Antibody edits at a tryptophan patch on RsfS

A tryptophan on a beta strand, with aliphatic side chains and a pair of tyrosines nearby, marked this site on the ribosomal silencing factor RsfS from Chloroflexota. The binder was an antibody Fv. All structures here were computed, and every statement about binding came from a prediction of interface quality rather than a measurement.

Target sequence: MEGQTLVQVHPTSNEQDDPLALAHRILEIFEEKQAEDLLLLDMRPVTLIADYFLISTTTSARQSRAVIDEVATRIKQEMGTHPLGIHGHPESGWVIMDYGSVVVHVFDPERRAYYDLEGLWADAPVVVRVA

Starting design: VH: QVQLQESGPGLVKPSETLSVTCTVSGGSISSDFDAWGWIRQPPGKGLEWIGSILARVLPHYNPSLKSRVTISVDTSKNQFSLKLSSVTAADTAVYYCARLELVHSDGGPGGVYFVFDHWGQGTLVTVSS VL: DIQMTQSPSTLSASVGDSVTITCRASQSISDKLAWYQQKPGKAPKLLIYKASSLQSGVPSRFSGSGSGTEFTLTISSLQPDDFATYYCQQGRNDPLTFGQGTKLEIK

Co-folded model of the target and the binder:
């Protein structure tokens, strides 16, 4: 810490400068809530607007709402941060939780297959894939 | 059915910010799933994709514009907008807004891409002193 | 970036002719190619998507073919309305890119 000044390269919207740690923690919460088809993409080589996309599938609006609420609650408790915004509705089949450096996607199966975000950004490295 | 109409300043001075707005009718931009984009065409030249926004919140931009671009959505006005900062004469062009349609490859997963299936009429923006 | 190169740059033809415009990608884009028609002072109009699928409302004399790196747009039995500039566009990678255009002129 002594004598070092860092120039911040990305915008940050929370207190942490470790977006990967945030992404992994959310991924763990997804597993605990039984969200499926988990995918963590490294977006840094392909875009400047986020470091990671974290993508999951839920099978009902109720599960979607529960997962979103649990992520928001536990990330606030454990890491002191909250999303810049939550967009979409569980009933619409695609909800986005924007943490700035990490963008979280919660899909129903139909929208997951339709939008195929990993196909749209096929050049983004896959960090984690859990079926 | 979906119709797009650009509105812009006509003339912008060098170093200032170019701002163009697209008004959507015959459909709702507040849909969580639609994609909207900007393309420009310098006089007598070809088409250049500027950037797009998916689901109102997922922008992706042409890297050649070097972070000078911001695309935003105003759901209350059913509009989306382009801002291009630090303009020069090279930014003189007809600016088109468009709706993007997601297309799936036959047969396989992971085969998606965007096409521009509806275009506005375009608005000329000239960068000059 | 994936570069799209069209040939020819200008093509002269008569009503009733059949013409072919070629688009070449600098790397494989599989079938992620679209064709657009643009008339002077007007916005482009989508003709063909997925390399060979005809957009609704486009006359069947327009057809597309190709995959990988080489693609063609064929217009059979040219009509007066077909004299315009044609652009290909790849959707495989950002940035989305267009060919430089092919102007189809009446002979």
């Amino acid at each position: 810490m002594e004598g070092q000044t860092l120039v911040q390269v990305h915008p940050t919207s929370n207190e942490q400068d470790d977006p990967l740690a945030l992404a992994h923690r959310i991924l763990e919460i997804f597993e605990e809530k039984q969200a499926e088809d988990l995918l963590l993409l490294d977006m840094r080589p392909v875009t400047l607007i986020a470091d990671y996309f974290l993508i999951s599938t839920t099978t009902s609006a109720r599960q979607s709402r529960a997962v979103i609420d649990e992520v928001a609650t536990r990330i606030k408790q454990e890491m002191g941060t909250h999303p810049l915004g939550i967009h979409g509705h569980p009933e619409s089949g695609w909800v986005i939780m924007d943490y700035g450096s990490v963008v979280v996607h919660v899909f129903d199966p139909e929208r997951r297959a339709y939008y195929d975000l990993e196909g749209l950004w096929a050049d983004a490295p896959v960090v984690v894939r859990v079926a | 059915q979906v119709q797009l109409q650009e509105s812009g300043p006509g003339l912008v001075k060098p170093s200032e910010t170019l701002s163009v707005t697209c008004t959507v009718s015959g459909g709702s931009i507040s849909s969580d799933f639609d994609a909207w984009g900007w393309i420009r065409q310098p006089p007598g030249k070809g088409l250049e994709w500027i950037g797009s926004i998916l689901a109102r919140v997922l922008p992706h931009y042409n890297p050649s514009l070097k972070s000078r671009v911001t695309i935003s959505v105003d759901t209350s006005k059913n509009q989306f907008s382009l801002k291009l900062s630090s303009v020069t004469a090279a930014d003189t062009a007809v600016y088109y807004c468009a709706r993007l349609e997601l297309v799936h490859s036959d047969g396989g997963p992971g085969g998606v891409y965007f096409v521009f299936d509806h275009w506005g009429q375009g608005t000329l923006v000239t960068v000059s002193s | 970036d994936i570069q799209m190169t069209q040939s020819p740059s200008t093509l002269s033809a008569s009503v009733g002719d059949s013409v072919t415009i070629t688009c070449r990608a600098s790397q494989s884009i599989s079938d992620k190619l679209a064709w657009y028609q643009q008339k002077p002072g007007k916005a482009p109009k989508l003709l063909i998507y997925k390399a060979s699928s005809l957009q609704s409302g486009v006359p069947s004399r327009f057809s597309g073919s190709g995959s990988g790196t080489e693609f063609t747009l064929t217009i059979s039995s040219l009509q007066p309305d077909d004299f315009a500039t044609y652009y290909c566009q790849q959707g495989r990678n950002d940035p989305l890119t267009f060919g430089q255009g092919t102007k189809l002129e009446i002979k």

Numbering is sequential along each chain. Antibody residues are marked heavy or light, and unmarked residues belong to the target. In the starting design, which was the first running best, CDR-H1 and CDR-H2 covered W94, CDR-H3 lay along Y114 to L120, and CDR-L3 reached W121 and D123.

Round 1 combined heavy F33M and heavy H104R, and the pair was predicted to bind worse. In CDR-H1, methionine kept the phenylalanine's contacts with W94 and Y115, including a backbone hydrogen bond to Y115, but lost S92. In CDR-H3, arginine hydrogen-bonded to the backbones of A113 and Y114 but gave up the histidine's packing against Y114. Losing flat rings beside aromatic target residues may have been costly, though neither edit was isolated.

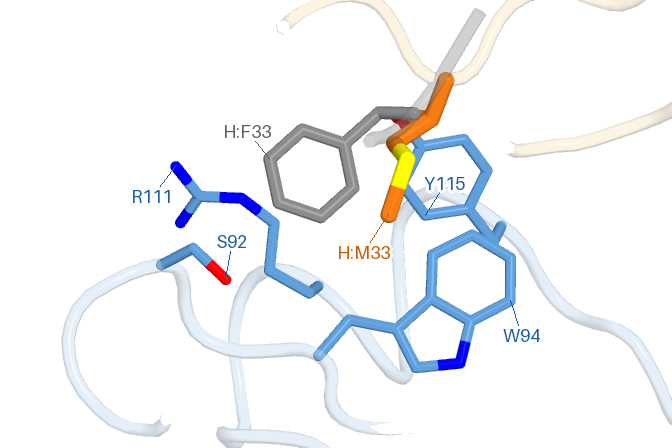
Heavy F33M near S92, W94, R111 and Y115, with the old side chain gray, the new one orange and target residues blue. The close-ups each come from a single predicted structure, whose polar contacts are dashed; the text follows the consensus of the predictions, so the two can differ.

In round 2, heavy A55S was expected to hurt. This CDR-H2 position touched W94 both before and after. A hydroxyl pays to shed water, and with no new hydrogen bond to the target it probably suited the indole less well than a bare methyl.

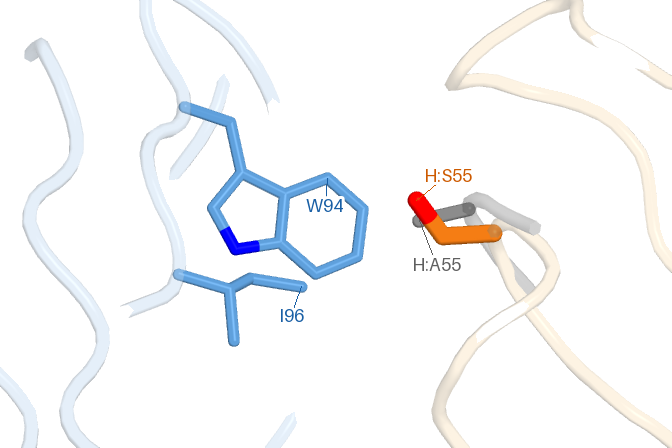
Heavy A55S beside W94 and I96.

Heavy V112Y, in round 3, was predicted to bind far worse. The CDR-H3 valine had nestled against D116, G119 and L120, whereas the tyrosine variant could not be placed reliably. Glycine lets a partner come close to the target backbone, which likely left little room for a ring.

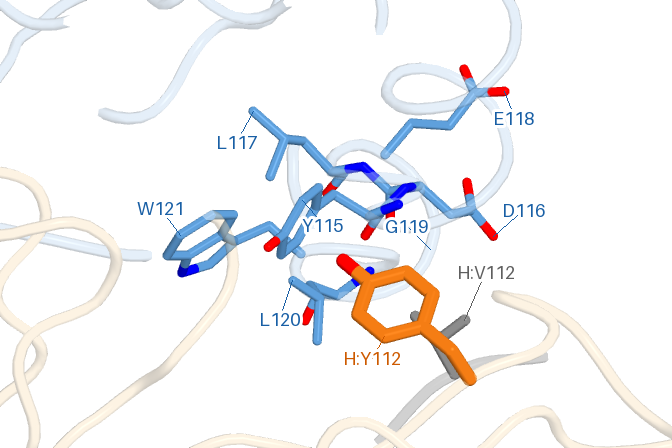
Heavy V112Y laid onto the earlier design's pose, with target residues Y115 through W121.

Round 4 tried heavy P109V, which left predicted binding about the same. Neither residue made lasting contact with the target from this part of CDR-H3, and the running best was kept.

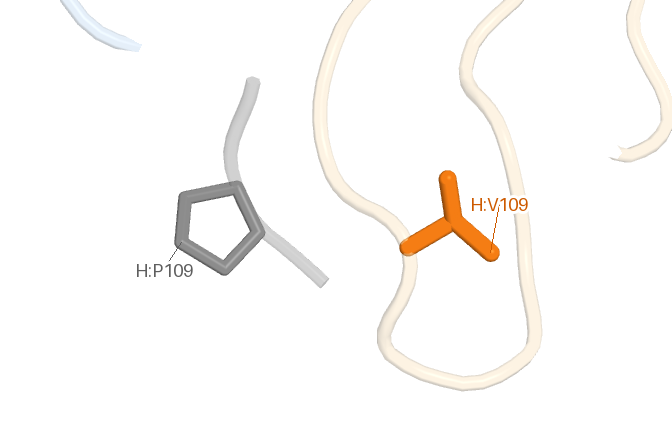
Heavy P109V, with the old binder laid onto the new pose and no target residue close enough to draw.

Heavy L58V and heavy V112W came together in round 5 and were expected to hurt badly. No dependable binding arrangement emerged. The CDR-H2 leucine had spanned W94, I96 and H105, which a shorter valine might not reach, while tryptophan put another large ring at heavy 112. Either could have been responsible.

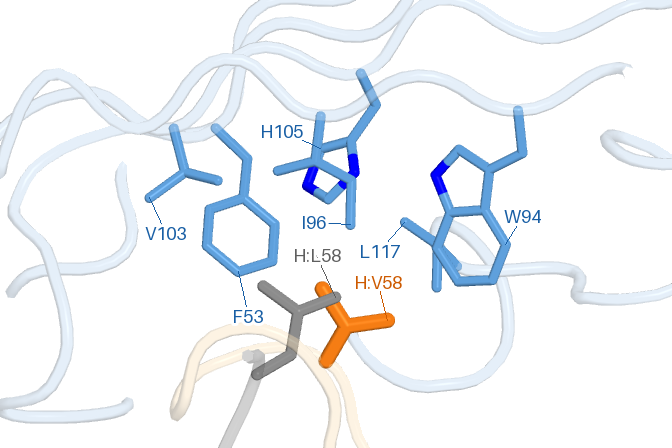
Heavy L58V among F53, W94, I96, V103, H105 and L117.

Round 6 paired heavy L54P with heavy Y113K, and the variant was predicted to bind much worse, with its placement uncertain. The leucine had rested on W94, and proline could have both removed that packing and bent CDR-H2. The CDR-H3 tyrosine had only grazed L120. This round could not separate their effects.

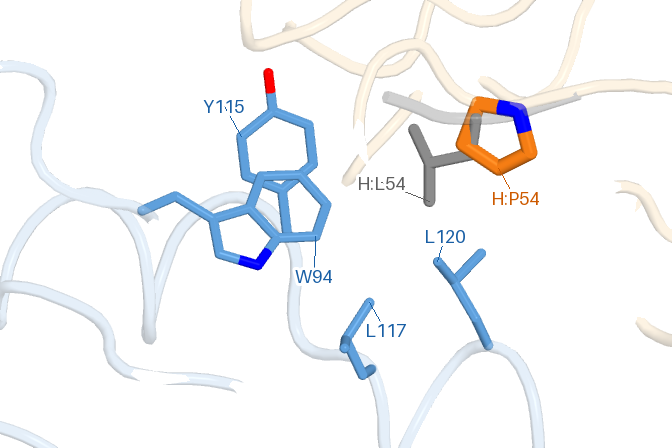
Heavy L54P laid onto the earlier design's pose, near W94, Y115, L117 and L120.

With light P95R, round 7 gave a design predicted to bind better, and it became the running best. Neither proline nor arginine at this CDR-L3 position held a contact with the target, so the contacts did not explain the gain. A change in loop shape or flexibility was one possibility.

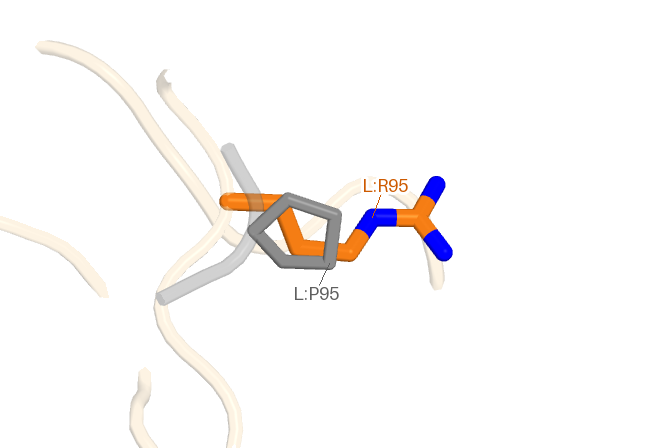
Light P95R, with no target residue close enough to draw.

In round 8, heavy R56T with heavy E101W was expected to hurt. The CDR-H2 arginine had brushed G88 and the CDR-H3 glutamate had brushed Y114, and neither replacement engaged the target. The binder shifted: heavy F33 left S92 and W94 for Y114, and heavy D32 gained a backbone hydrogen bond to Y115. One or both of the original residues may have helped position the loops.

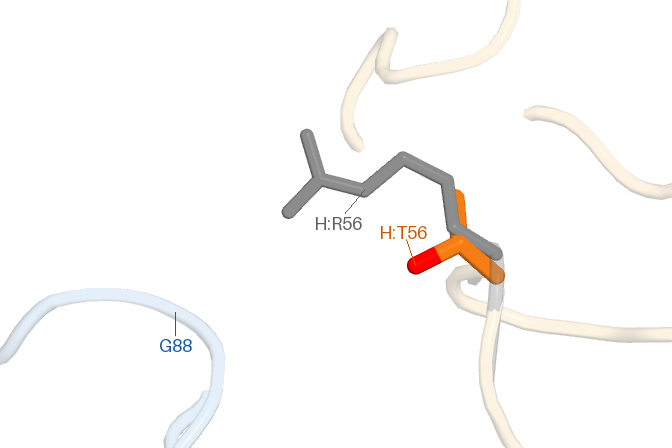
Heavy R56T near G88.

Round 9 introduced light R92T and light D94R, which together were expected to help. Threonine gave up the salt bridge from light 92 to D123, but the new arginine at light 94 formed its own. Where aspartate had only leaned on W121, this arginine lay against L120 and W121 and hydrogen-bonded to the L120 backbone. Light N93 also settled against D123, while heavy L58 lost I96. Removing a negative charge near D123 and engaging L120 were plausible reasons for the gain. Both edits joined the running best.

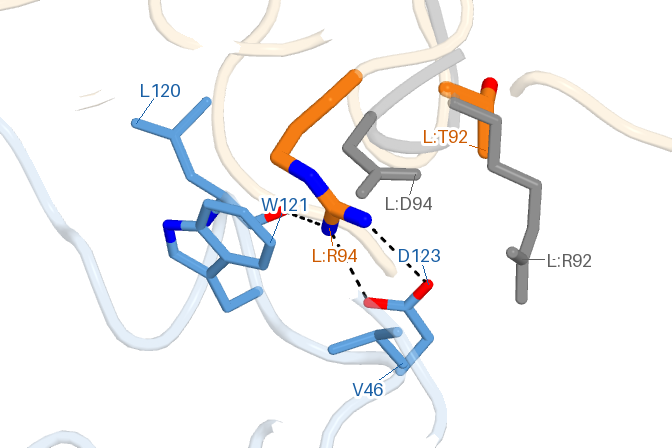
Light D94R and light R92T near V46, L120, W121 and D123.

Light R94N followed in round 10 and was predicted to bind better, so it was carried forward. Asparagine lost the D123 salt bridge but stayed against L120 and W121, with a backbone-to-backbone hydrogen bond to L120. Light N93 gained a hydrogen bond to the D123 backbone, and heavy L58 recovered I96. The salt bridge thus appeared dispensable, and a compact neutral residue may have let the loop sit more snugly.

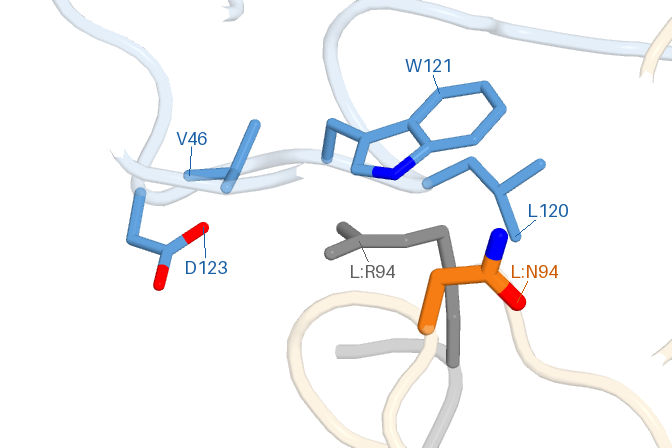
Light R94N near V46, L120, W121 and D123.

Round 11 made the edit heavy L102R, which was expected to hurt severely. The CDR-H3 leucine had lain against Y114 and Y115. The variant bound in a different modelled orientation, with arginine forming a salt bridge to D98 and hydrogen bonds to the backbones of I49 and G100. The tyrosine patch probably accommodated a charge poorly, and the new polar bonds did not compensate.

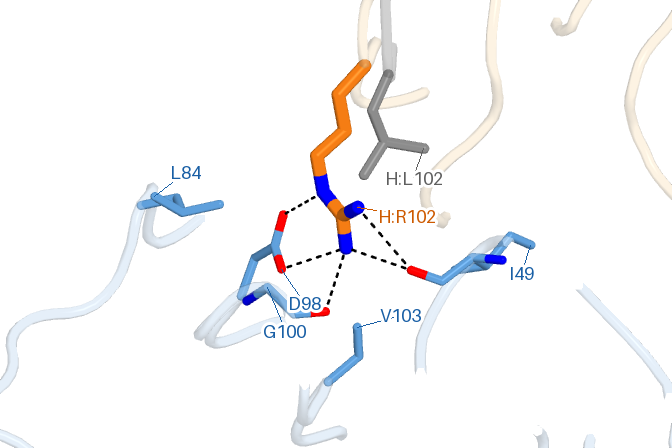
Heavy L102R, with the old binder laid onto the new pose, near I49, L84, D98, G100 and V103.

Heavy V112H, in round 12, was predicted to bind far worse. Histidine kept D116 and hydrogen-bonded to the Y114 backbone, but lost the valine's contacts with G119 and L120. Heavy H104 lost its own bond to that backbone, and heavy V57 came away from I96. Like the tyrosine and tryptophan variants, this suggested a space too tight for a ring.

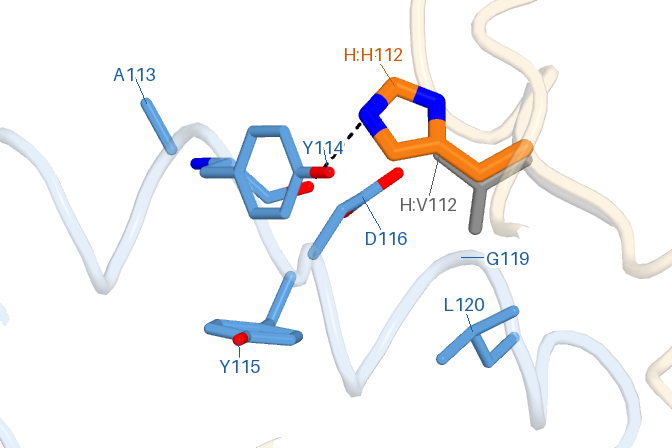
Heavy V112H near A113, Y114, Y115, D116, G119 and L120.

Round 13 tested heavy Y113K alone, and it was expected to hurt greatly. Neither side chain kept a contact with the target, yet heavy V57 and heavy L58 both lost I96, and light N93 lost its bond to the D123 backbone. The tyrosine may have braced the antibody's loops from within. This edit could also have accounted for round 6, leaving the effect of heavy L54P unresolved.

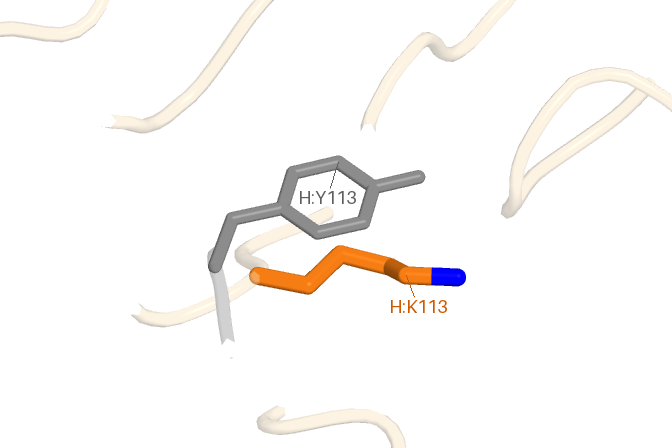
Heavy Y113K, with the old binder laid onto the new pose and no target residue close enough to draw.

For round 14, heavy H60S and heavy H104R together made little difference to predicted binding, and neither was kept. In CDR-H2, serine lost the histidine's hydrogen bond to T47 and its contact with W121. Arginine at heavy 104 added a bond to the A113 backbone while retaining both the Y114 backbone bond and the packing against Y114. The edits may have offset each other, or both may have been mild. This pointed tentatively to heavy F33M as the liability in round 1.

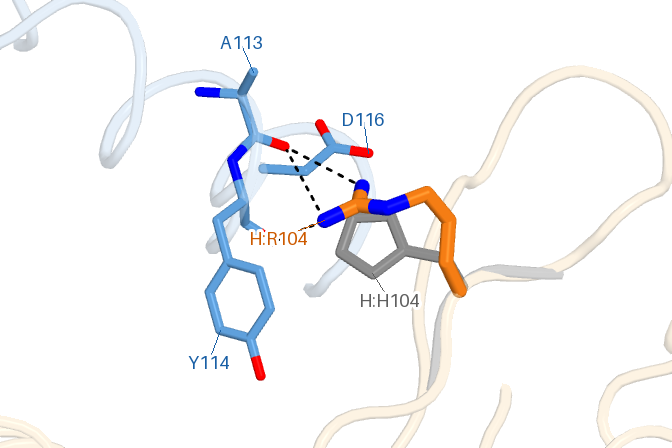
Heavy H104R near A113, Y114 and D116.

Round 15 brought heavy D32E and heavy L102F, a combination predicted to bind worse. In CDR-H1, glutamate skimmed G88, H89 and S92, where aspartate had made no stable contact. Phenylalanine met Y114 and Y115 as leucine had. Heavy G111 gained a backbone hydrogen bond to D116, but heavy F33 lost its bond to Y115, heavy L54 left Y115, and heavy V57 left I96. Extra bulk at either position may have nudged the neighbors out of place.

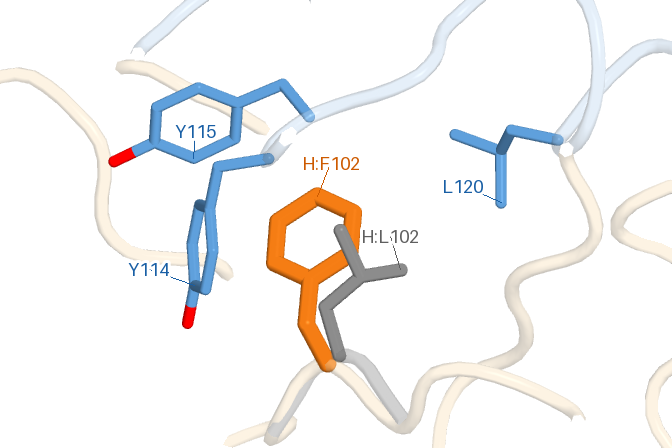
Heavy L102F near Y114, Y115 and L120.

The best design overall came from round 10. It differed from the start by light R92T, light D94N and light P95R, and was predicted to bind far better, with a confidently modelled interface.

Final design: VH: QVQLQESGPGLVKPSETLSVTCTVSGGSISSDFDAWGWIRQPPGKGLEWIGSILARVLPHYNPSLKSRVTISVDTSKNQFSLKLSSVTAADTAVYYCARLELVHSDGGPGGVYFVFDHWGQGTLVTVSS VL: DIQMTQSPSTLSASVGDSVTITCRASQSISDKLAWYQQKPGKAPKLLIYKASSLQSGVPSRFSGSGSGTEFTLTISSLQPDDFATYYCQQGTNNRLTFGQGTKLEIK

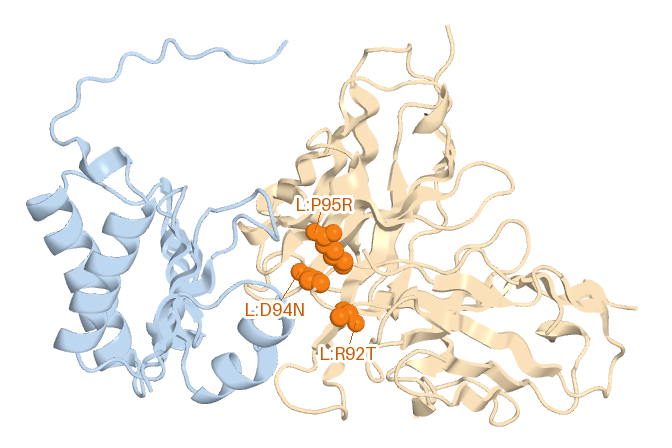
The whole final complex, with the target pale blue, the binder pale orange and side chains that differ from the start as orange spheres.

The predictions favored nonpolar cover over W94 and its neighbors, supplied by heavy F33, heavy L54, heavy A55, heavy V57 and heavy L58, with alanine preferred to serine at heavy 55. Along Y114 to L120, they favored leucine at heavy 102, a compact valine at heavy 112 and a hydrogen bond donor at heavy 104, with heavy F114 against L120. At L120, W121 and D123, they favored neutral asparagines at light 93 and light 94 bonding to the target backbone, alongside threonine at light 92. Away from the target, tyrosine at heavy 113 and arginine at light 95 were preferred. The predictions argued against rings at heavy 112, arginine at heavy 102, lysine at heavy 113, and trading close packing for a new salt bridge or hydrogen bond.